# Tuning an antibody against an HNH domain protein

The target is an HNH domain-containing protein from Betaproteobacteria, possibly a single domain of a longer chain.

Target sequence: MTTSLSRLRSVAFTRQSGRCFYCNVPMWQRDPAELIKKHKITVGQAKRLQCTGEHLQARCAGGATLQTNIVAACLYCNGTRHKSKRPLSPDKYKERIRRLMNAQRWHERWVFKHGLFK

The starting binder was an antibody Fv: VH: QVQLQESGAELMKPGASVKLSCKTSGYTFTSSYMEWLKQRPGHGLEWVGEILVAIGSTKYNEKFKGRATFTADTSSNMAYMQLSSLTTEDSAIYYCARSTLSYYNAMDYWGQGTSVTVSS VL: DIVMTQSPSSLSVSAGEKVTLSCKSSQSLYQIYIKINLLAWYQQKPGQAPKLLIYGASTRASGVPDRFTGSGSGTDFTLTISSVQAEDLAVYYCQNTYGLPFTFGAGTKLELK

Folding the sequences together gives this model.
């Protein structure tokens, strides 16, 4: 069975209880309304937390579109990882983000103020 | 043919740490998650956690968080679980199991189990 | 955490009888994007590791006899053994494979009269 990226992302999303692989902030897949209401954030703020599919091994480096190569990551974490000229490996990137999040950094202050990170 | 071979029985004292091993063969070790499970008589099966072998990323059942540590050595096809601060409640059979390669998330191959006994 | 509830806790039947084992989850295991219920069944014979019987609620694993049938959806699932054999003496577990933690039911022990 050939399975599209959106299907693998969705299975990763439910596997991860709707939380980003890297920063552990809750995400949304199709409709941010519940997330917005629960955390009292704006539509613009919620856009940063849209669920994306992240290849652990990039497709250009031979990474397959398989469940064990796809995790669910928020738009900010996924997008920021790919801006670096020498991006960290997924495990080191996750460690860096966790350290920064524990210091209330990485995301903007509203993420912490509205209880999106515990 | 897929095989998971676990280390031998362990007799431990409370407060000690134990490290269990799971040697894999017959498949690409880095293509799957490795799951760890605990089974006590009368308590059924309990998920301890998992490691995504390709990148070493771990997730733990909150019940074991801070005491369980998973590692994997891709050069030897070995997965490990270390459990610290042992109590008699940790006396159990521990399994390693491979997740399926697809989105079903089932555990299609299991080790034979390692008995851990913790007594004062 | 998704709570998995199995019933009955034990069941005693004669060889050749049809048995039905129940598994209920505290939330739906139906994954809407792949249209599959992410639920597994395992058989554990005395002194052995569990063996995968059913995945995706209704798909038999390789080598599993067709007398074993998984069915149900959402929160209600069943494992049916159409004609129990002597070798089917085991404990049967259902498992949430929808989301972490991957929780198990307490098991149903099948005994033969």
């Amino acid at each position: 069975m050939t399975t599209s990226l959106s299907r693998l992302r969705s299975v990763a999303f439910t596997r991860q209880s709707g939380r980003c692989f890297y920063c552990n902030v809750p995400m949304w897949q199709r409709d941010p309304a519940e997330l917005i209401k629960k955390h009292k954030i704006t539509v613009g703020q919620a856009k940063r937390l849209q669920c994306t599919g992240e290849h652990l091994q990039a497709r250009c480096a031979g990474g397959a579109t398989l469940q064990t190569n796809i995790v669910a990551a928020c738009l900010y974490c996924n997008g920021t990882r790919h801006k670096s000229k020498r991006p960290l490996s997924p495990d080191k990137y996750k460690e860096r983000i966790r350290r920064l999040m524990n210091a209330q950094r990485w995301h903007e202050r509203w993420v912490f103020k509205h209880g999106l990170f515990k | 043919q897929v095989q998971l071979q676990e280390s031998g029985a362990e007799l431990m004292k409370p407060g000690a740490s134990v490290k269990l091993s799971c040697k894999t063969s017959g498949y690409t070790f880095t293509s799957s998650y490795m799951e760890w499970l605990k089974q006590r008589p009368g308590h059924g099966l309990e998920w301890v956690g998992e490691i995504l072998v390709a990148i070493g990323s771990t997730k733990y059942n909150e019940k074991f968080k801070g005491r369980a540590t998973f590692t994997a050595d891709t050069s030897s096809n070995m997965a490990y679980m270390q459990l610290s601060s042992l109590t008699t409640e940790d006396s159990a059979i521990y399994y390693c199991a491979r997740s399926t390669l697809s989105y079903y998330n089932a555990m299609d191959y299991w080790g034979q189990g390692t008995s851990v006994t913790v007594s004062s | 955490d998704i709570v998995m509830t199995q019933s009955p806790s034990s069941l005693s039947v004669s060889a050749g009888e049809k048995v039905t084992l129940s598994c209920k989850s505290s939330q739906s295991l139906y994954q809407i994007y792949i249209k599959i219920n992410l639920l597994a069944w395992y058989q554990q014979k005395p002194g052995q590791a569990p063996k995968l019987l059913i995945y995706g609620a209704s798909t038999r694993a390789s080598g599993v006899p067709d007398r074993f049938t998984g069915s149900g959806s959402g929160t209600d699932f069943t494992l049916t053994i159409s004609s129990v054999q002597a070798e089917d003496l085991a404990v049967y577990y259902c498992q949430n494979t929808y989301g972490l933690p991957f929780t198990f039911g307490a098991g149903t022990k099948l005994e033969l009269k």

The site centres on a helix bearing Arg7, Ser10, Val11, Thr14 and Arg15, with Phe21, Arg30, Leu56 and Thr68 around it. Target residues carry no prefix, while H: and L: mark the antibody's heavy and light chains, each numbered sequentially. All structures and binding effects here are model predictions, and experiments might disagree.

## Round 1

Swapping L:tyrosine 33 to aspartate gave a stronger predicted binder. In CDR-L1, the tyrosine had lain against Ser10, Gln29 and Arg30, hydrogen-bonding to the last. Aspartate hydrogen-bonded to Ser10 and formed a salt bridge with Arg30, a charge match that probably explains the gain. It was kept.

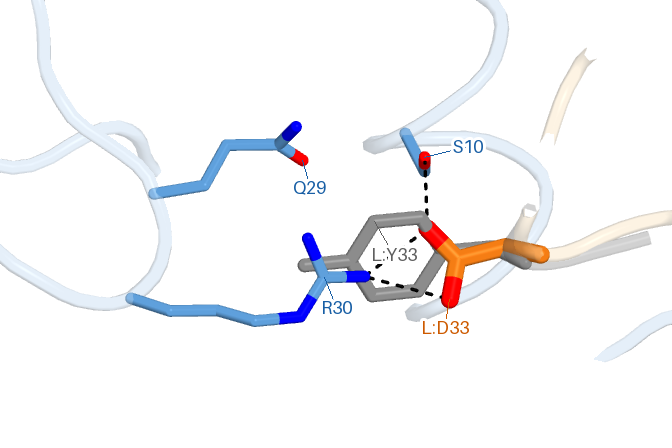
L:Tyr33 to aspartate beside Ser10, Gln29 and Arg30, with the old side chain gray, the new one orange and target residues blue. These views use one predicted model apiece and draw its polar contacts as dashes; a bond that most other predictions lack is treated as absent in the text.

## Round 2

Changing H:tyrosine 103 to glutamate brought a large decline in predicted binding. Both side chains rested on Val11 from CDR-H3, so the contacts alone do not explain it. An unpaired charge beside a hydrophobic residue may have been costly.

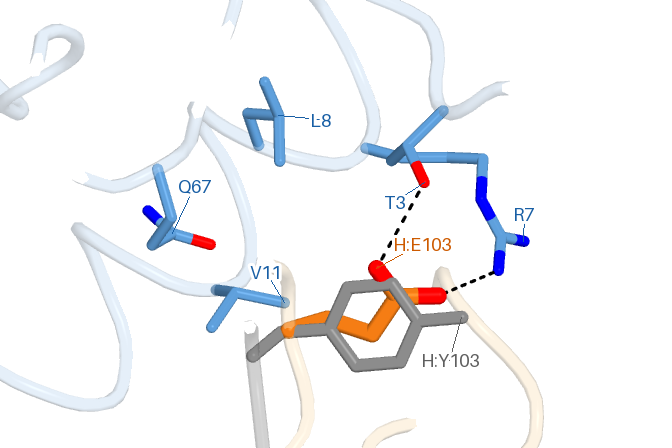
H:Tyr103 to glutamate, near Arg7, Leu8 and Val11.

## Round 3

Substituting H:leucine 52 to isoleucine had little effect on modelled binding. This CDR-H2 residue traded Thr68 for Phe21 and Leu56, while hydrogen bonds to Arg15 and Lys94 disappeared elsewhere. Gains and losses may have cancelled, and leucine stayed.

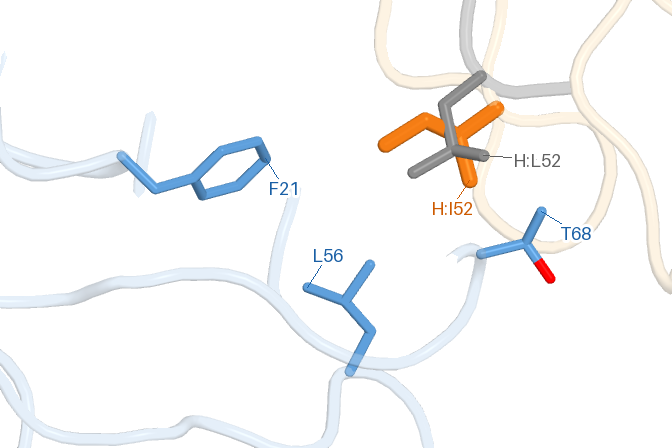
H:Leu52 to isoleucine, with Phe21, Leu56 and Thr68.

## Round 4

Changing H:serine 31 to asparagine, H:threonine 100 to serine and H:leucine 101 to methionine left a stronger predicted binder than the best design so far. The pose shifted. H:Asn31 hydrogen-bonded to Thr68 and Asn69, where serine had only grazed Thr68. H:Met101 nestled against Val11, Ala12, Thr68 and Ile70, whereas leucine had just brushed Gln67. H:Ser100 made little contact. All three were carried forward, with no way to divide the credit.

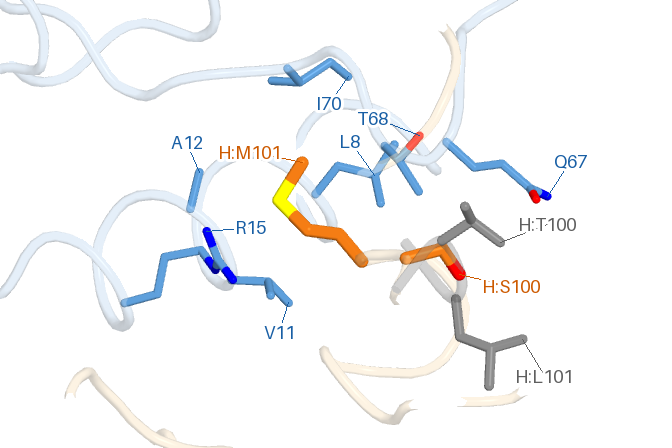
H:Leu101 to methionine and H:Thr100 to serine near Val11, Ala12, Thr68 and Ile70, with the old binder laid onto the new pose.

## Round 5

Introducing H:serine 32 to arginine produced no real shift in predicted binding. A backbone hydrogen bond to Thr68 gave way to a glancing contact with Asn69. The long side chain found no firm partner and was dropped.

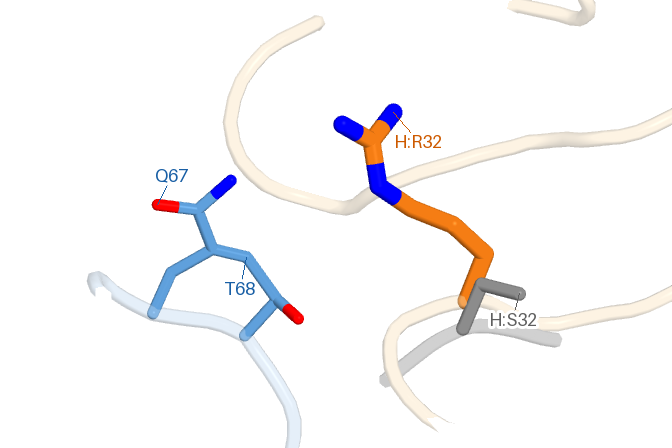
H:Ser32 to arginine, beside Gln67 and Thr68.

## Round 6

The substitution of H:valine 53 to threonine left computed binding about the same. Neither of these similarly shaped residues held a steady contact with the target. Valine remained.

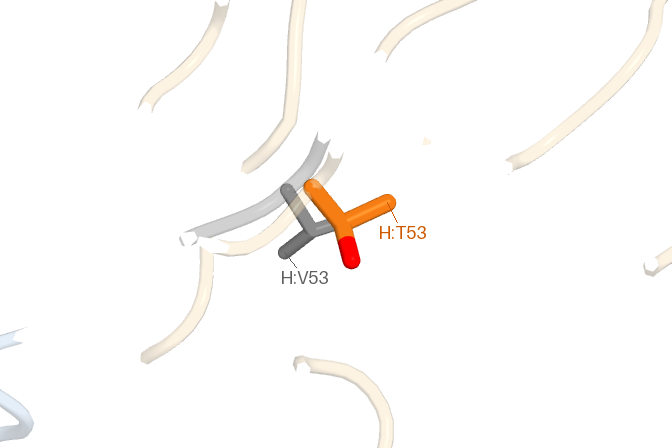
H:Val53 to threonine, with no target residue close enough to draw.

## Round 7

Swapping H:serine 99 to aspartate, H:asparagine 105 to glutamine and L:isoleucine 34 to valine made a weaker predicted binder. H:Asp99 gained a salt bridge with Arg15, H:Gln105 kept the hydrogen bond to it, and L:Val34 touched Val11 as well as Arg7. But the pose moved, separating H:Asn31 from Thr68, H:Ile55 from Pro90 and H:Met101 from Val11. Those losses may have outweighed the new bridge, and the set was discarded.

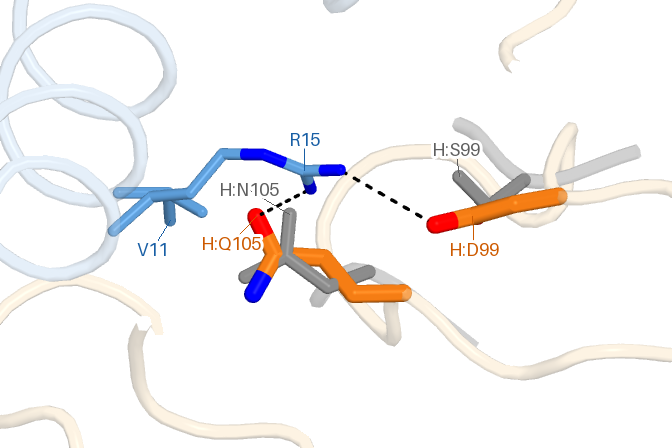
H:Asn105 to glutamine and H:Ser99 to aspartate, with Val11 and Arg15.

## Round 8

With H:glutamate 50 changed to arginine came a steep fall in predicted binding. The glutamate had formed a salt bridge with Arg15. The variant had no reliable pose, but replacing attraction with repulsion is the likely cause.

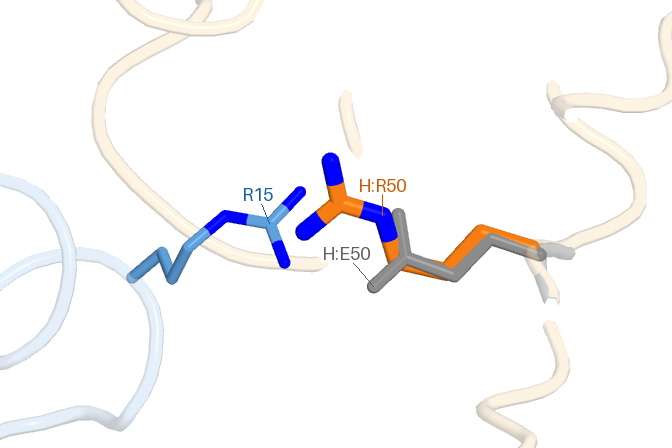
H:Glu50 to arginine beside Arg15, with the variant laid onto the earlier design's pose.

## Round 9

Substituting H:tyrosine 104 to aspartate impaired modelled binding. The ring had covered Val11, whereas aspartate formed a salt bridge with Arg7. Shielding the hydrophobic valine was apparently worth more, and tyrosine stayed.

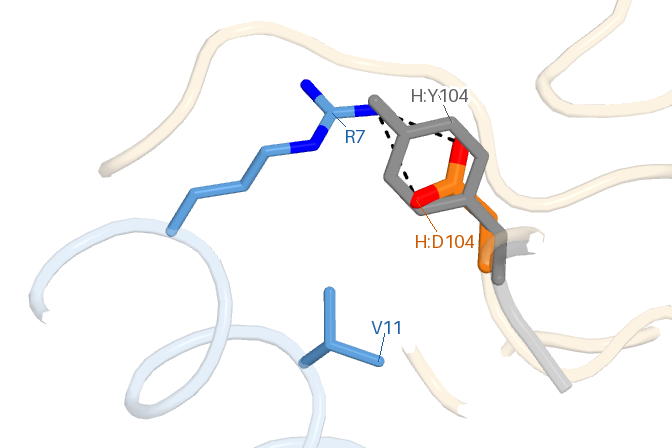
H:Tyr104 to aspartate, with Arg7 and Val11.

## Round 10

Swapping L:glycine 99 to arginine yielded a stronger predicted binder, which became the best design so far. In CDR-L3, glycine had scarcely reached Thr14 and Arg15. Arginine lay against Arg15, and neighbouring L:Leu100 gained a backbone hydrogen bond to it, although H:Glu35 lost its salt bridge there. A closer fit may have outweighed the like charges.

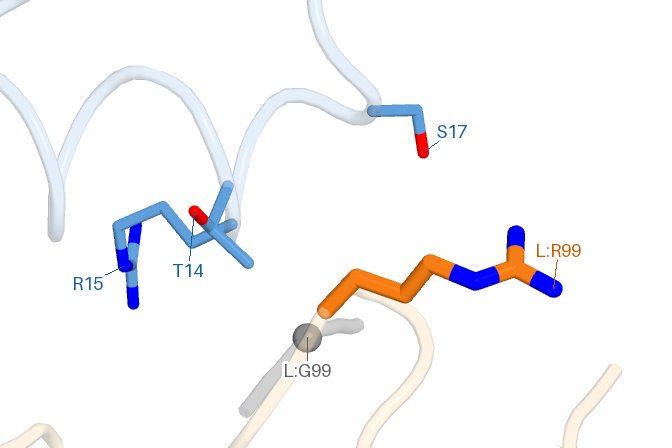
L:Gly99 to arginine, near Thr14, Arg15 and Ser17.

## Round 11

Changing H:tyrosine 33 to leucine brought no clear shift in predicted binding. Tyrosine's hydrogen bond and packing with Arg15 dwindled to a faint touch. Rearranged contacts around Asn69 may have compensated, but tyrosine was retained.

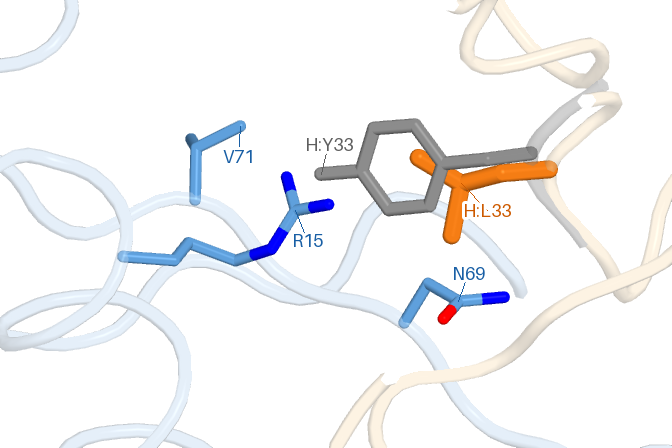
H:Tyr33 to leucine, with Arg15, Asn69 and Val71.

## Round 12

Together, H:glycine 56 to arginine, H:serine 57 to asparagine and H:serine 102 to threonine had little effect on computed binding. H:Arg56 found no lasting partner, H:Asn57 leaned on Phe21 as serine had, and position 102 still only skimmed Leu8 and Thr68. None was kept.

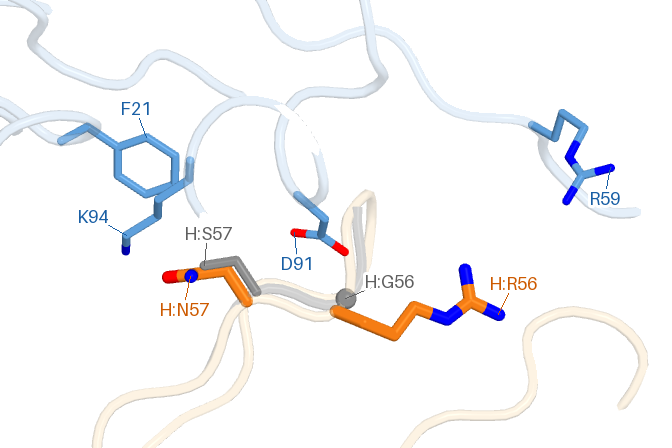
H:Ser57 to asparagine and H:Gly56 to arginine, near Phe21, Arg59 and Lys94.

## Round 13

Swapping H:leucine 52 to histidine and L:aspartate 33 to arginine left a far weaker predicted binder. Histidine kept the Leu56 contact and added a hydrogen bond to Thr68's backbone. L:Arg33 gave up the salt bridge with Arg30 and brought positive charge close to both Arg9 and Arg30. That reversal is the likelier culprit, though it was not tested alone.

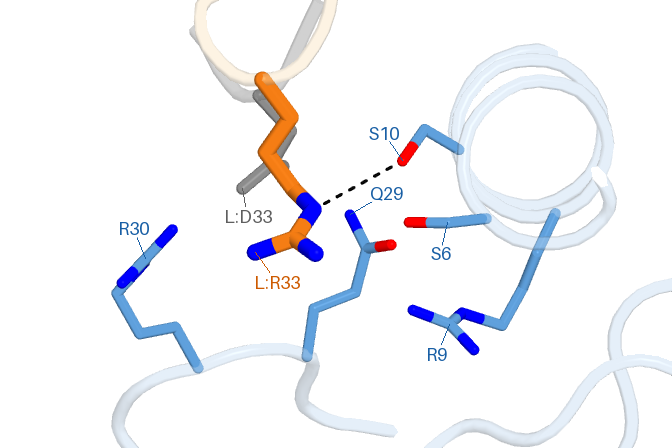
L:Asp33 to arginine, among Arg9, Ser10, Gln29 and Arg30.

## Round 14

Introducing H:methionine 101 to tryptophan and L:leucine 100 to glutamine caused a large drop in predicted binding. Tryptophan still met Val11, Ala12 and Arg15 but lost Ile70, and H:Leu52 came away from Leu56. Glutamine preserved the backbone hydrogen bond to Arg15. The ring may have been too bulky, though either substitution could be responsible.

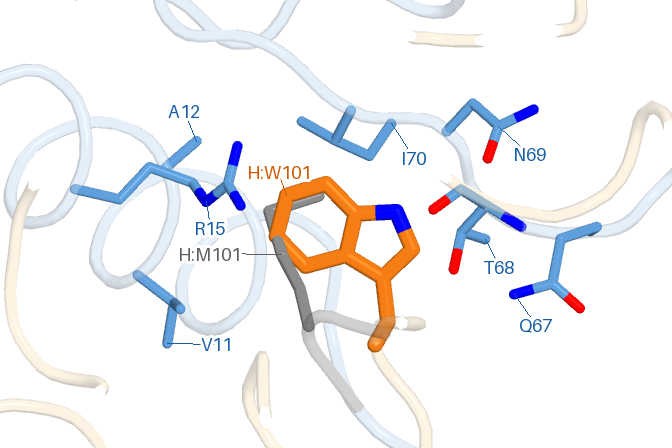
H:Met101 to tryptophan, with Val11, Ala12, Arg15 and Ile70.

## Round 15

Substituting H:serine 100 to arginine left modelled binding essentially unchanged. Serine had sat against Thr68, which arginine only brushed. That contact seemed to matter little, and serine stayed.

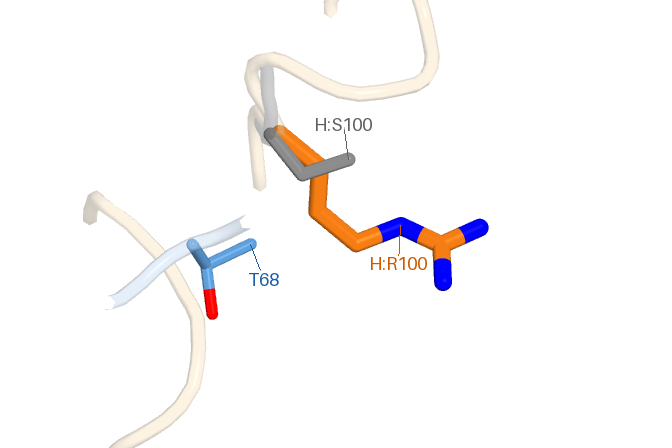
H:Ser100 to arginine, beside Thr68.

## Round 16

Swapping H:serine 100 to lysine and L:arginine 99 to glycine gave a weaker predicted binder. Lysine left Thr68 and grazed Gln67, while glycine gave up the packing on Arg15. The pose shifted, restoring the H:Glu35 salt bridge but breaking hydrogen bonds from CDR-H1 to Thr68 and Asn69. Rounds 10 and 15 suggest that losing L:Arg99 was the main cost.

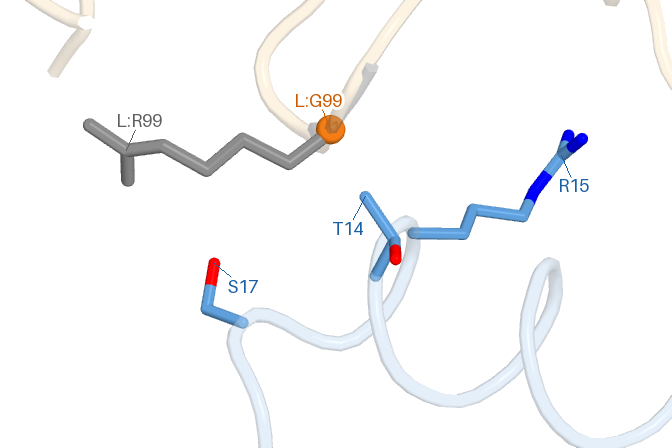
L:Arg99 to glycine, near Thr14, Arg15 and Ser17.

## Round 17

Changing H:methionine 101 to leucine and L:leucine 100 to proline brought an improvement in predicted binding, and both were kept. H:Leu101 held on to Val11, Ala12 and Ile70 and exchanged Arg15 for Leu8. Proline, unable to donate a backbone hydrogen bond, packed against Arg15 instead, joined by L:Phe102. Snugger packing may explain the gain, but neither substitution was isolated.

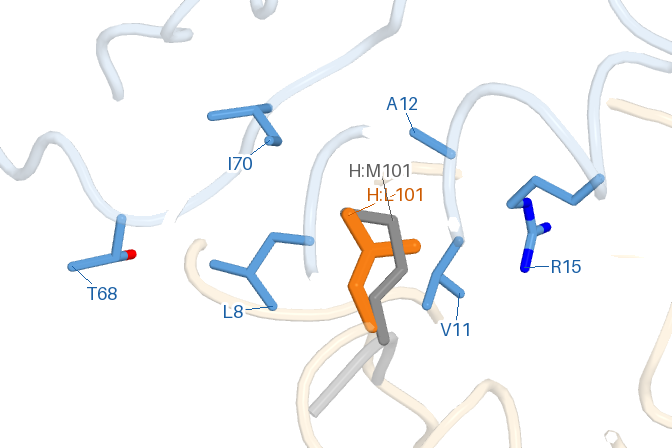
H:Met101 to leucine, with Leu8, Val11, Ala12 and Ile70.

## The final design

Round 17 gave the best design overall: VH: QVQLQESGAELMKPGASVKLSCKTSGYTFTNSYMEWLKQRPGHGLEWVGEILVAIGSTKYNEKFKGRATFTADTSSNMAYMQLSSLTTEDSAIYYCARSSLSYYNAMDYWGQGTSVTVSS VL: DIVMTQSPSSLSVSAGEKVTLSCKSSQSLYQIDIKINLLAWYQQKPGQAPKLLIYGASTRASGVPDRFTGSGSGTDFTLTISSVQAEDLAVYYCQNTYRPPFTFGAGTKLELK

It was predicted to bind far better than the start, with a confidently modelled interface. It carried H:Asn31, H:Ser100, L:Asp33, L:Arg99 and L:Pro100, while H:101 had returned to its original leucine.

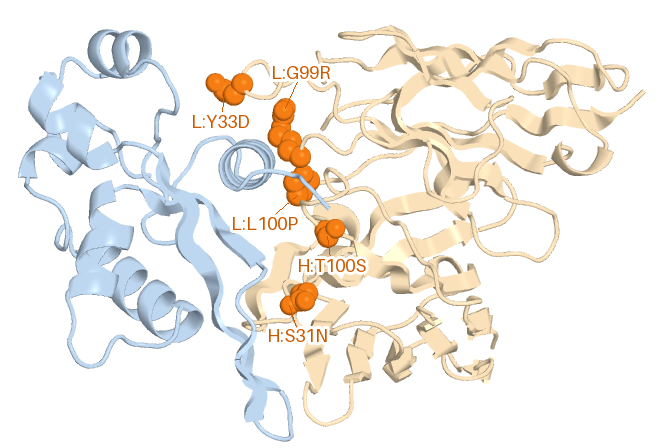
The final complex, with the target pale blue, the binder pale orange and side chains that differ from the start as orange spheres.

## What this target wants

The predictions favor acidic partners in two places: H:Glu50 opposite Arg15, and L:Asp33 opposite Arg30. Around Arg15, they also favor a hydrogen bond from H:Asn105 and close packing from L:Arg99, L:Pro100 and L:Phe102.

The hydrophobic surfaces appear to want hydrophobic cover. Leucine or methionine at H:101 suited Val11, Ala12 and Ile70, and aliphatic residues at H:52 and H:55 suited the Leu56 and Phe21 patch. Tyrosine was preferred to an acid at both H:103 and H:104.

The modelling argues against arginine at H:50 and, less certainly, against arginine at L:33 or tryptophan at H:101. It also warns against accepting a new salt bridge at the expense of covering Val11.